# Nanobody variants against a bacterial DUF5615 domain-containing protein

Target, a bacterial DUF5615 domain-containing protein or one domain of it: MAGAPDAEVYQTALGKEAVLVTTDRGFGDVRSYPPSSHHGIIVLNVSPDPGQVRAVHRTLTMMLQTETSFAGTLFIVDGKKYRKRKQP

Starting nanobody (VHH): EVQLLESGGGEVQPGGSLRLSCAASGFTVSGYAMSWYRQAPGKQREWVSTIMKYGIILYAESVKGRFTISRDNAKNTLYLQMSSLRAEDTAVYYCAKLYGNYVQYGLPDAAYWGQGTLVTVKP

This is the structural model for those sequences.
């Protein structure tokens, strides 16, 4: 589906019980995408700066090695650390 | 018009290597998340790897350390370098343009698909 809106992307992820990984910070809006309702959203808080990209990539790699479950959780990944939010 | 044209598939012995190519037209590969997927006979299409905008890369656990996704922006082409191939890697491999800067980790969902290229790893 070419040009599908964010809501369709989200509903597809829900229907397939998939973890959504994105650079679109809008998916971090817990009112629109409540953690209790999805199977995991990982928002990469990244800018086009190559150093920032490498740092965020390193944090993401560490997170994927550390975490055993993404269900019901929003992850915000930046160049130094990641944060988890399980509610509302 | 978006077009994706895969090539480089073929027969290979276990432990061998192949490089798949996906020539893209109608858009710039560097502006989007681009993925490889595969579908073995009788199975659902499965995600293999994604390269996201800015070059962030994700791999399925089953291929991590053996496959390398890359792109050549000057040629507008996506690649999958496959090594240490196993019988379970036998599948039709599909290049895919995703809807934007997101990927459904582990599952197939894409805005556009290529026609696929067959990789056969002999028993």
């Amino acid at each position: 589906m070419a040009g599908a809106p964010d809501a369709e992307v989200y509903q597809t992820a829900l229907g397939k019980e998939a973890v959504l990984v994105t650079t679109d910070r809008g998916f971090g809006d817990v009112r629109s995408y409540p953690p209790s309702s999805h199977h995991g959203i990982i928002v990469l808080n990244v800018s086009p700066d190559p150093g920032q990209v490498r740092a965020v990539h390193r944090t993401l790699t560490m997170m994927l090695q550390t975490e055993t479950s993404f269900a019901g959780t929003l992850f915000i990944v930046d160049g130094k650390k990641y944060r988890k939010r399980k509610q509302p | 018009e978006v077009q994706l044209l895969e090539s480089g598939g073929g027969e290979v012995q276990p432990g061998g290597s192949l490089r798949l190519s996906c020539a893209a037209s109608g858009f710039t590969v560097s502006g989007y998340a681009m993925s490889w997927y595969r579908q073995a006979p009788g199975k659902q299409r499965e995600w293999v790897s994604t390269i996201m905008k800015y070059g962030i890369i994700l791999y399925a656990e089953s291929v991590k350390g053996r496959f390398t996704i890359s792109r050549d922006n000057a040629k507008n082409t996506l690649y999958l370098q496959m090594s240490s191939l196993r019988a379970e890697d036998t599948a039709v491999y599909y290049c895919a343009k995703l809807y934007g800067n997101y990927v459904q980790y582990g599952l197939p969902d894409a805005a556009y698909w290529g026609q696929g290229t067959l990789v056969t790893v002999k028993p």

The site centered on a largely hydrophobic target strand, V19 to T22, which the binder's CDR3 joined through backbone hydrogen bonds from N101, V103 and Y105. CDR3 side chains also reached the target's helical residues V9, T12, A13 and K16. The binder's CDR2 covered target V21, L44, the V46 to P48 loop and helical residues including V53 and H57.

All structures and binding effects were predicted from computer models of the interface, not measured. Numbering is sequential along each chain and follows no antibody scheme. Each variant was built on, and compared with, the current lead.

## Q104L

Q104L in CDR3 was predicted to stabilize the complex and became the current lead. Glutamine had hydrogen-bonded to the backbone of target V9 and touched T12 and A13. Leucine gave up that bond and settled among target A13, A18 and L20, a nonpolar patch that probably suited it better. Binder N101 also gained a hydrogen bond to target T23.

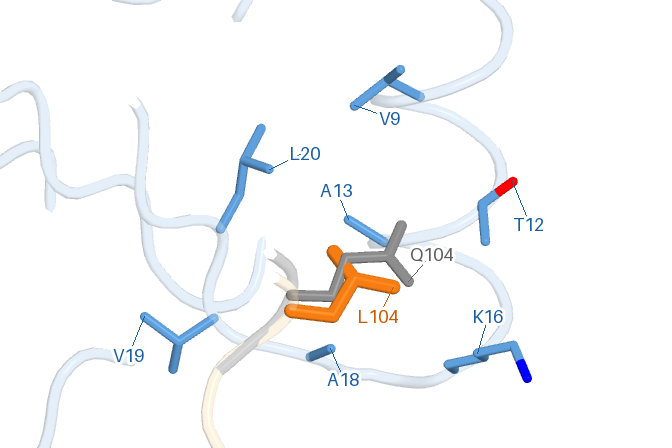
Q104L, with the old side chain in gray, the new one in orange and target residues including V9, A13, A18 and L20 in blue. The close-ups each come from a single predicted structure, whose polar contacts are dashed; only those that persist from model to model count as bonds in the text.

## I56K

A large predicted destabilization followed I56K in CDR2, and the mutation was dropped. Isoleucine had nestled against target L44, V53, V56 and H57. The lysine variant could not be placed reliably, so its contacts were unknown, but burying a charge in this mostly hydrophobic patch would likely be costly.

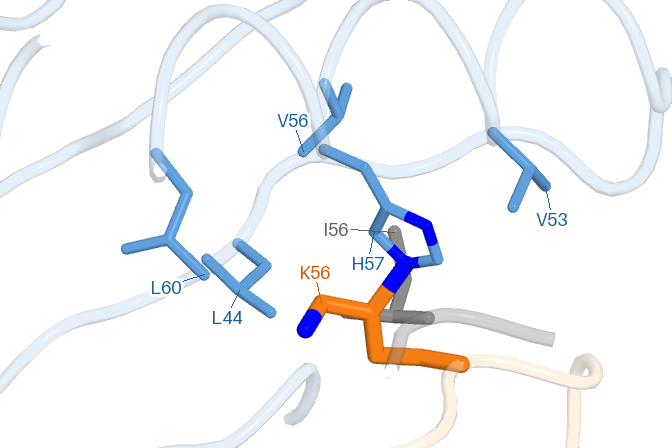
I56K beside target L44, V53, V56 and H57.

## M52N

M52N in CDR2 was predicted to destabilize the complex, so methionine stayed. It had rested against target V21 and T22, whereas asparagine only grazed T23 and L44. Binder N101 also lost its added hydrogen bond to target T23. The shorter, polar side chain probably left the strand poorly covered.

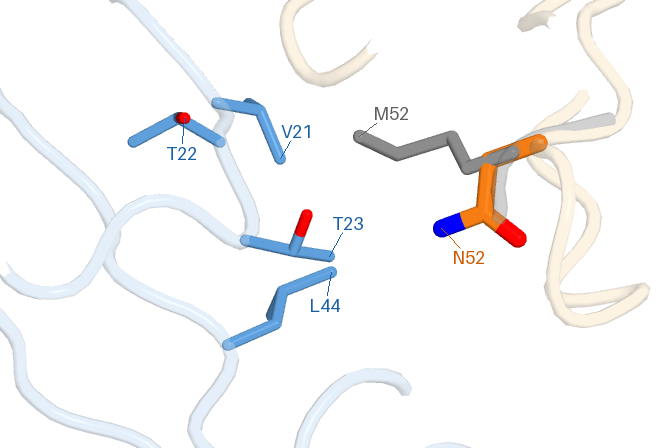
M52N with target V21, T22, T23 and L44.

## L104P

With L104P, the complex was predicted to be less stable, and leucine was retained. Its packing against target A13, A18 and L20 gave way to glancing contact with V19 and L20, and binder V103 lost its packing against target V21. Proline's constrained backbone may have fitted poorly in this strand-pairing stretch of CDR3.

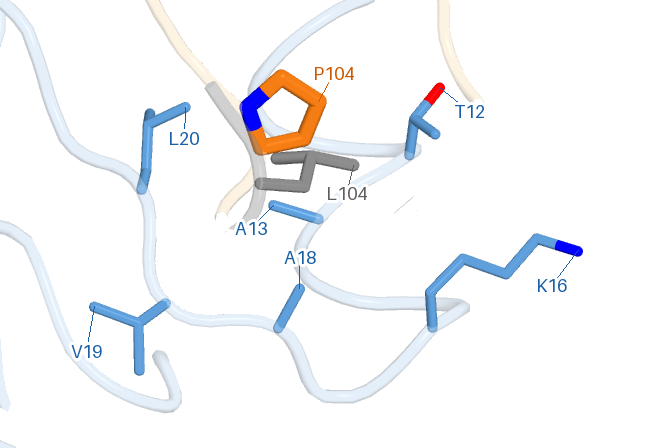
L104P near target A13, A18, V19 and L20.

## Y54H and L104I

Together, Y54H in CDR2 and L104I in CDR3 were predicted to destabilize the complex greatly, and neither was kept. Tyrosine had covered target V46, S47 and P48, while leucine had met A13, A18 and L20. No trustworthy binding arrangement emerged, and the effects of the smaller, more polar ring and the altered branching could not be separated.

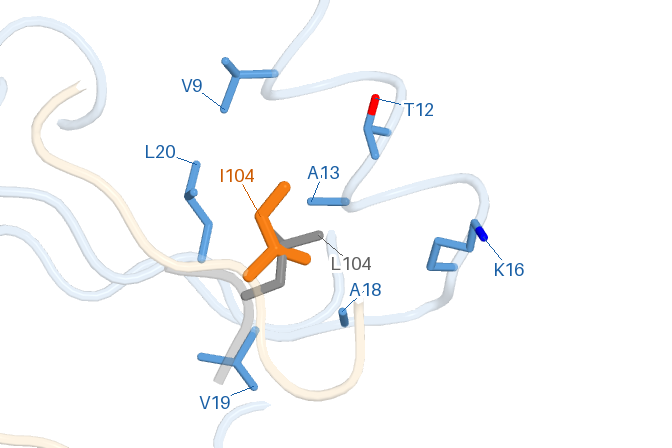
L104I near target A13, A18 and L20.

## I56H

I56H strongly destabilized the modelled complex and was discarded. Isoleucine's fit against target L44, V53, V56 and H57 gave way to an uncertain binding geometry. Taken with the lysine result, this suggested that the patch preferred an aliphatic side chain to a polar one.

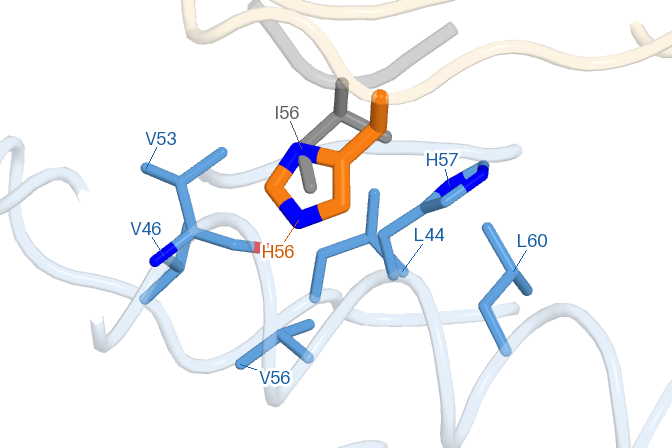
I56H among target L44, V53, V56 and H57.

## Y102F and P108L

The CDR3 pair Y102F and P108L was predicted to destabilize the complex, leaving the current lead unchanged. Phenylalanine kept tyrosine's contacts with target V9, L20 and T22. Proline had brushed target K16, while leucine found no consistent partner, and binder V103 lost its packing against target V21. Either the missing hydroxyl or a loosened loop could have been responsible.

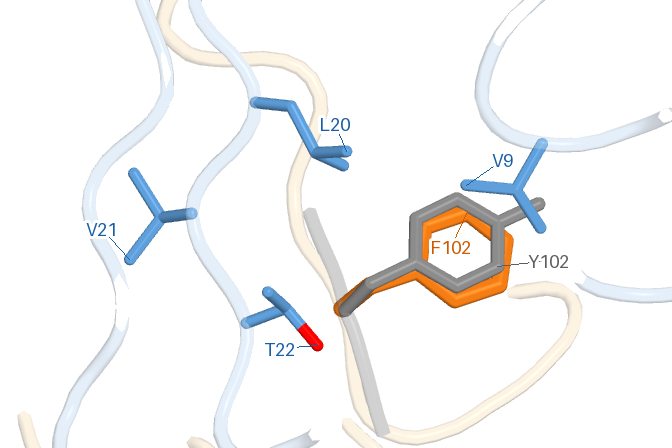
Y102F beside target V9, L20 and T22.

## L107D

L107D in CDR3 left predicted stability essentially unchanged and was not adopted. Leucine had touched target K16 and A18, whereas aspartate stayed against K16 and formed a salt bridge with it. Binder L104 traded target A18 for T12. The charge pair may merely have offset the lost packing and the cost of desolvation.

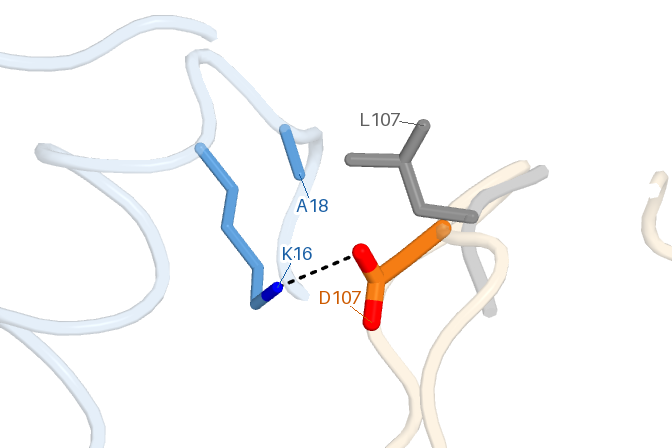
L107D with target K16 and A18.

## Y105H

Predicted stability fell with Y105H in CDR3, and the variant was set aside. Histidine preserved the backbone hydrogen bond and side-chain contact with target V19 but lost tyrosine's reach to V21 and L64. Binder Y54 and L104 also lost touch with target V46 and L20, respectively. The more polar ring was probably a poor match for these aliphatic residues.

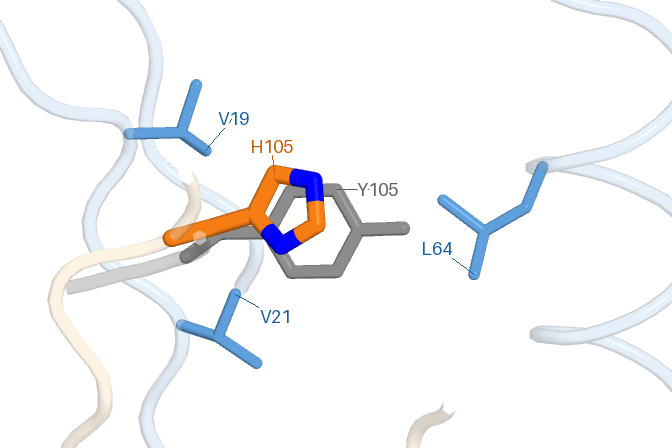
Y105H beside target V19, V21 and L64.

## Y102T

Y102T in CDR3 was predicted to stabilize the complex and was carried forward. Threonine kept the contacts with target V9, L20 and T22 and added a hydrogen bond to T22, plausibly because its hydroxyl sat close to the paired strands. Elsewhere, binder D109 gained a salt bridge to target K16, binder L104 exchanged target A18 for T12, and binder N101 lost a hydrogen bond to target T23.

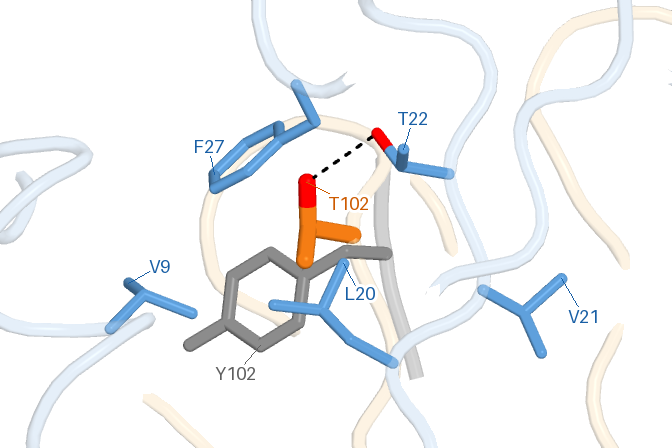
Y102T with target V9, L20, T22 and F27.

## L107T

The modelled complex was stabilized by L107T, which joined the current lead. Threonine kept leucine's contact with target K16 but not A18. The backbone of binder P108 gained a hydrogen bond to K16, while binder D109 lost its salt bridge. Binder T102 and Y105 also parted from target V9 and V21, respectively. These mixed changes did not clearly explain the gain.

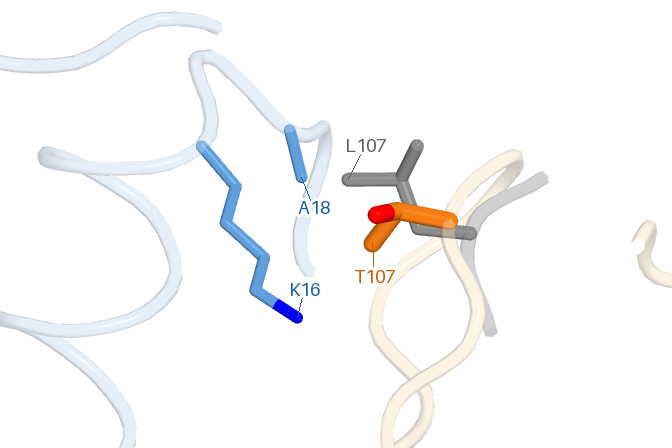
L107T near target K16 and A18.

## Y99L and T107D

Combining Y99L and T107D in CDR3 was predicted to destabilize the complex, and both were dropped. Binder residue 99 moved from target V9 to M1 and A2, and binder D107 and D109 formed salt bridges with target K16. Binder M52 and T102 gained packing, but V103 lost its packing against target V21 and P108 its hydrogen bond. The added charge pairs were apparently not enough, though neither mutation could be blamed alone.

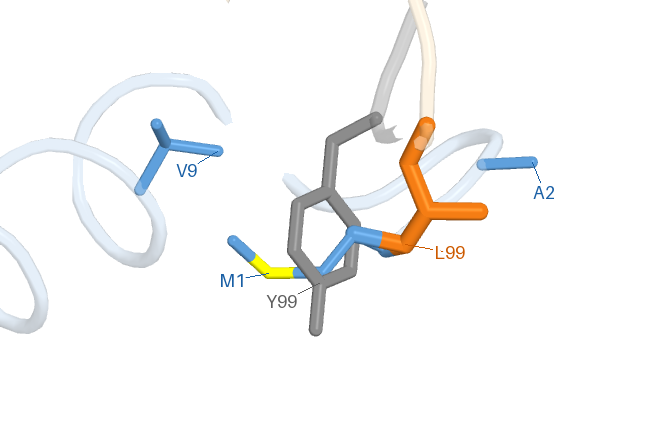
Y99L with target M1, A2 and V9.

## Y54N and N101Q

Y54N in CDR2 with N101Q in CDR3 brought a large predicted destabilization, so the current lead stood. Tyrosine had lain across target V46, S47, P48 and V53, and N101 had made backbone hydrogen bonds with target T22 and T23. The variant gave no dependable bound model. Lost ring packing, disturbed strand pairing or both may have contributed.

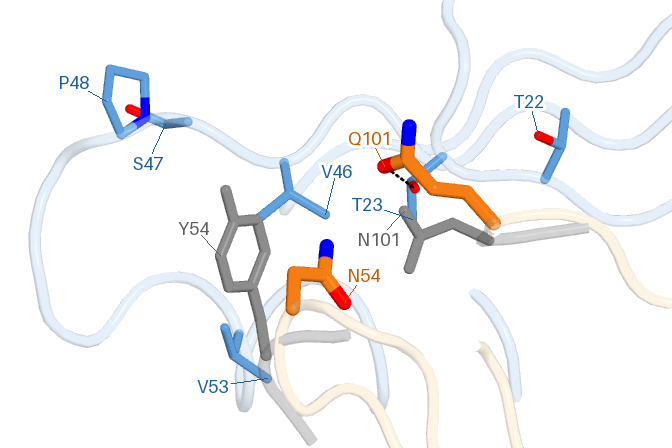
Y54N and N101Q with target T22, T23, V46, P48 and V53.

## V103R

V103R in CDR3 was predicted to destabilize the complex severely and was rejected. Arginine held the backbone hydrogen bond to target V21 but lost valine's side-chain packing there. Binder P108 lost its bond to target K16, while binder T102 and D109 picked up contacts. A long, charged side chain probably suited the hydrophobic center of the site poorly.

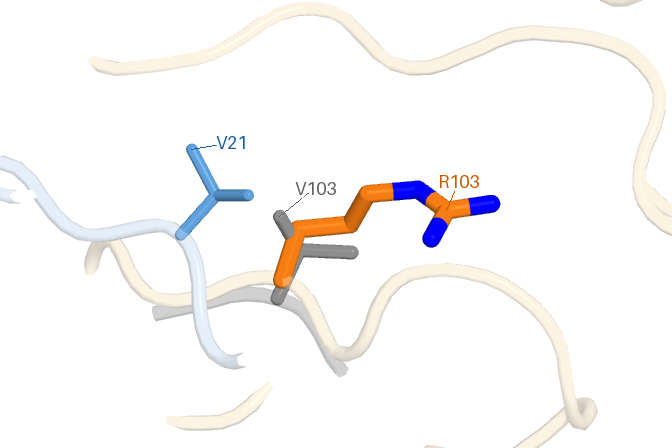
V103R beside target V21.

## M52F and I57T

The CDR2 mutations M52F and I57T were together predicted to stabilize the complex, and both entered the current lead. Where methionine had met target V21 and T22, phenylalanine spanned V21, T23 and L44. Threonine kept the backbone hydrogen bond to target H57 and added a side-chain one, although binder P108 lost its bond to target K16. Broader packing, the new polar contact or both could have helped.

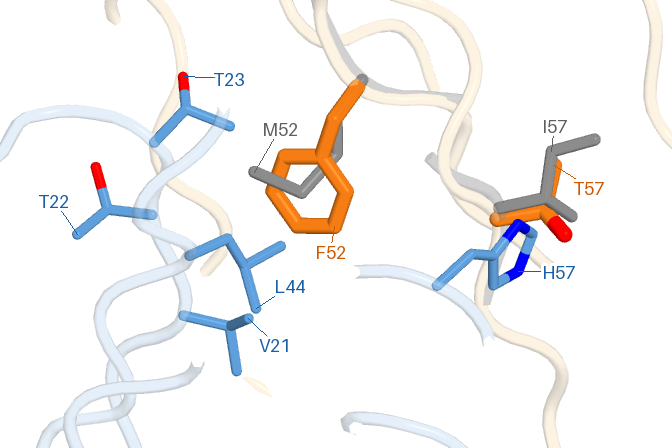
M52F and I57T with target V21, T23, L44 and H57.

## Y54L

Y54L destabilized the predicted complex, so tyrosine remained. Both side chains touched target V46, S47, P48 and V53, so the contacts alone offered no explanation. A flat aromatic ring may have matched this proline-containing loop more closely.

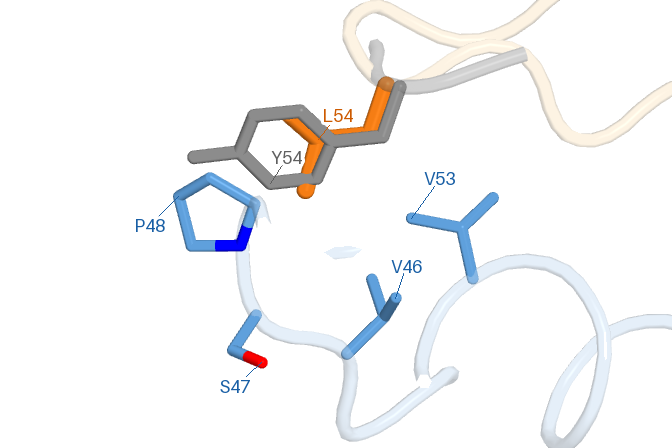
Y54L against target V46, S47, P48 and V53.

## Y105L

Y105L was predicted to stabilize the complex greatly and was carried forward. The backbone hydrogen bond to target V19 persisted, while side-chain contact shifted from V19 to V21. Leucine may have completed a hydrophobic cluster with binder F52 and V103 around target V21, though this modest shift did not fully explain the size of the gain.

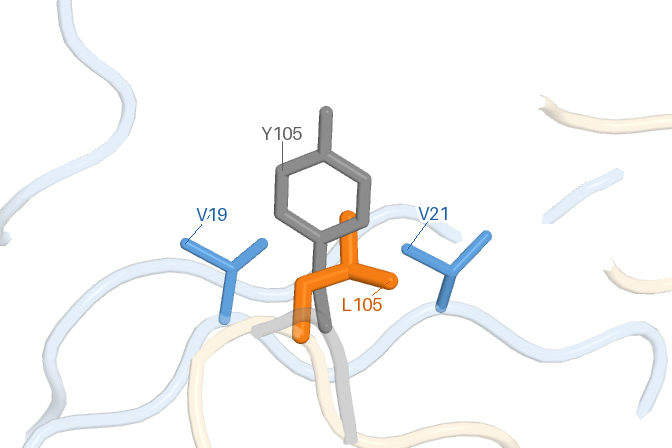
Y105L with target V19 and V21.

## F52Y

F52Y sharply destabilized the computed complex, and phenylalanine was kept. Tyrosine retained the contacts with target V21, T23 and L44 and hydrogen-bonded to the V21 backbone, while binder L105 gained contact with target V19. Nothing in these contacts accounted for the loss. Burying the hydroxyl may have cost more in desolvation or crowding than its bond returned.

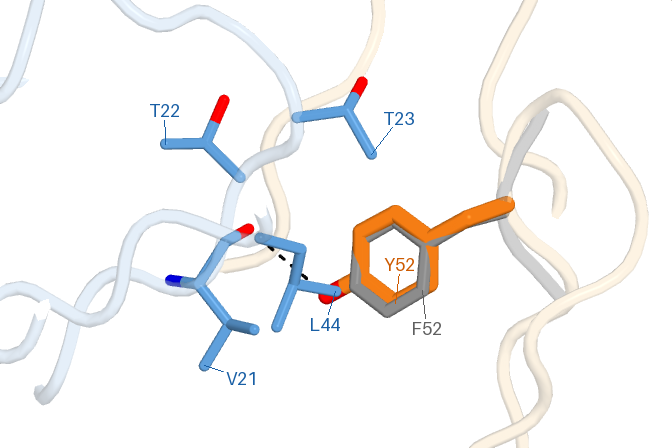
F52Y among target V21, T22, T23 and L44.

## I56T and L104V

I56T paired with L104V was predicted to destabilize the complex, and neither was adopted. Isoleucine had reached target L44, V46, V56 and H57, but threonine met only L44. Leucine had reached target V9, T12, A13 and L20, but valine met only A13. Binder T57 lost its backbone bond to target H57, although CDR3 gained some contacts elsewhere. Either smaller side chain may have underfilled its patch.

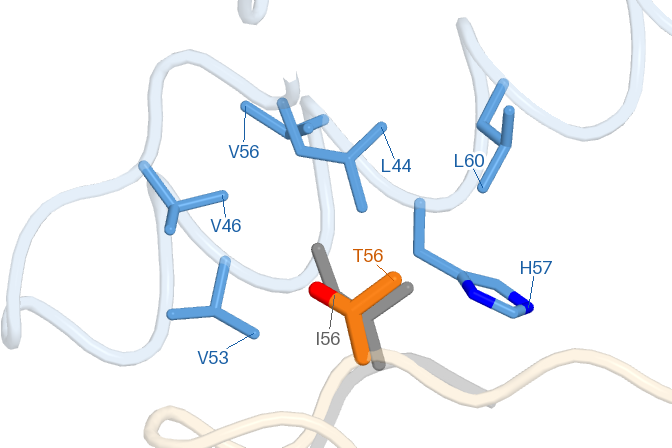
I56T near target L44, V46, V56 and H57.

## Final design

The best design overall carried M52F, I57T, Y102T, Q104L, Y105L and L107T. It was predicted to form a far more stable complex than the starting nanobody, and its interface was modelled with confidence.

Final sequence: EVQLLESGGGEVQPGGSLRLSCAASGFTVSGYAMSWYRQAPGKQREWVSTIFKYGITLYAESVKGRFTISRDNAKNTLYLQMSSLRAEDTAVYYCAKLYGNTVLLGTPDAAYWGQGTLVTVKP

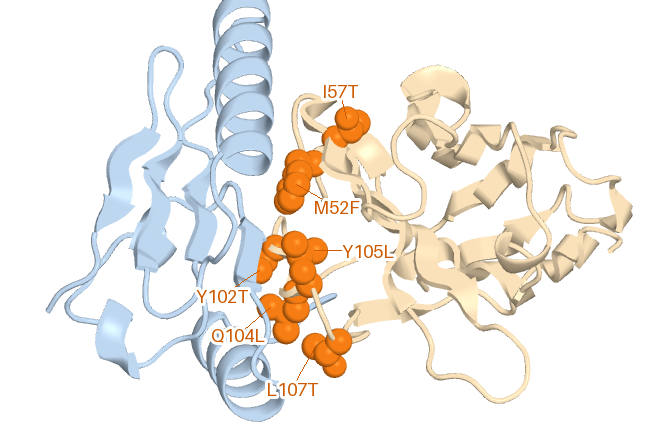
The whole final complex, with the target in pale blue, the binder in pale orange and side chains that differ from the start as orange spheres.

## What the predictions favored

The predictions favored a CDR3 that paired with target V19 to T23 through the backbones of binder residues 101, 103 and 105, surrounded by well-fitted hydrophobic side chains. Phenylalanine at 52, valine at 103 and leucines at 58 and 105 gathered around target V21. Leucine at 104 bridged target L20 and the helix bearing A13, isoleucine at 56 filled the patch by target L44 and V56, and tyrosine at 54 covered the loop around target P48.

Among polar replacements, threonine was favored at binder 102, where it bonded to target T22, and at 107, beside target K16. Threonine at 57 bonded to target H57 but was tested only alongside M52F.

The models argued against charged or polar side chains at binder 52 and 56, even the single hydroxyl of F52Y. They also disfavored leucine at 54, arginine at 103, proline at 104 and histidine at 105. An extra hydrogen bond or a salt bridge to target K16 was no assurance of tighter predicted binding.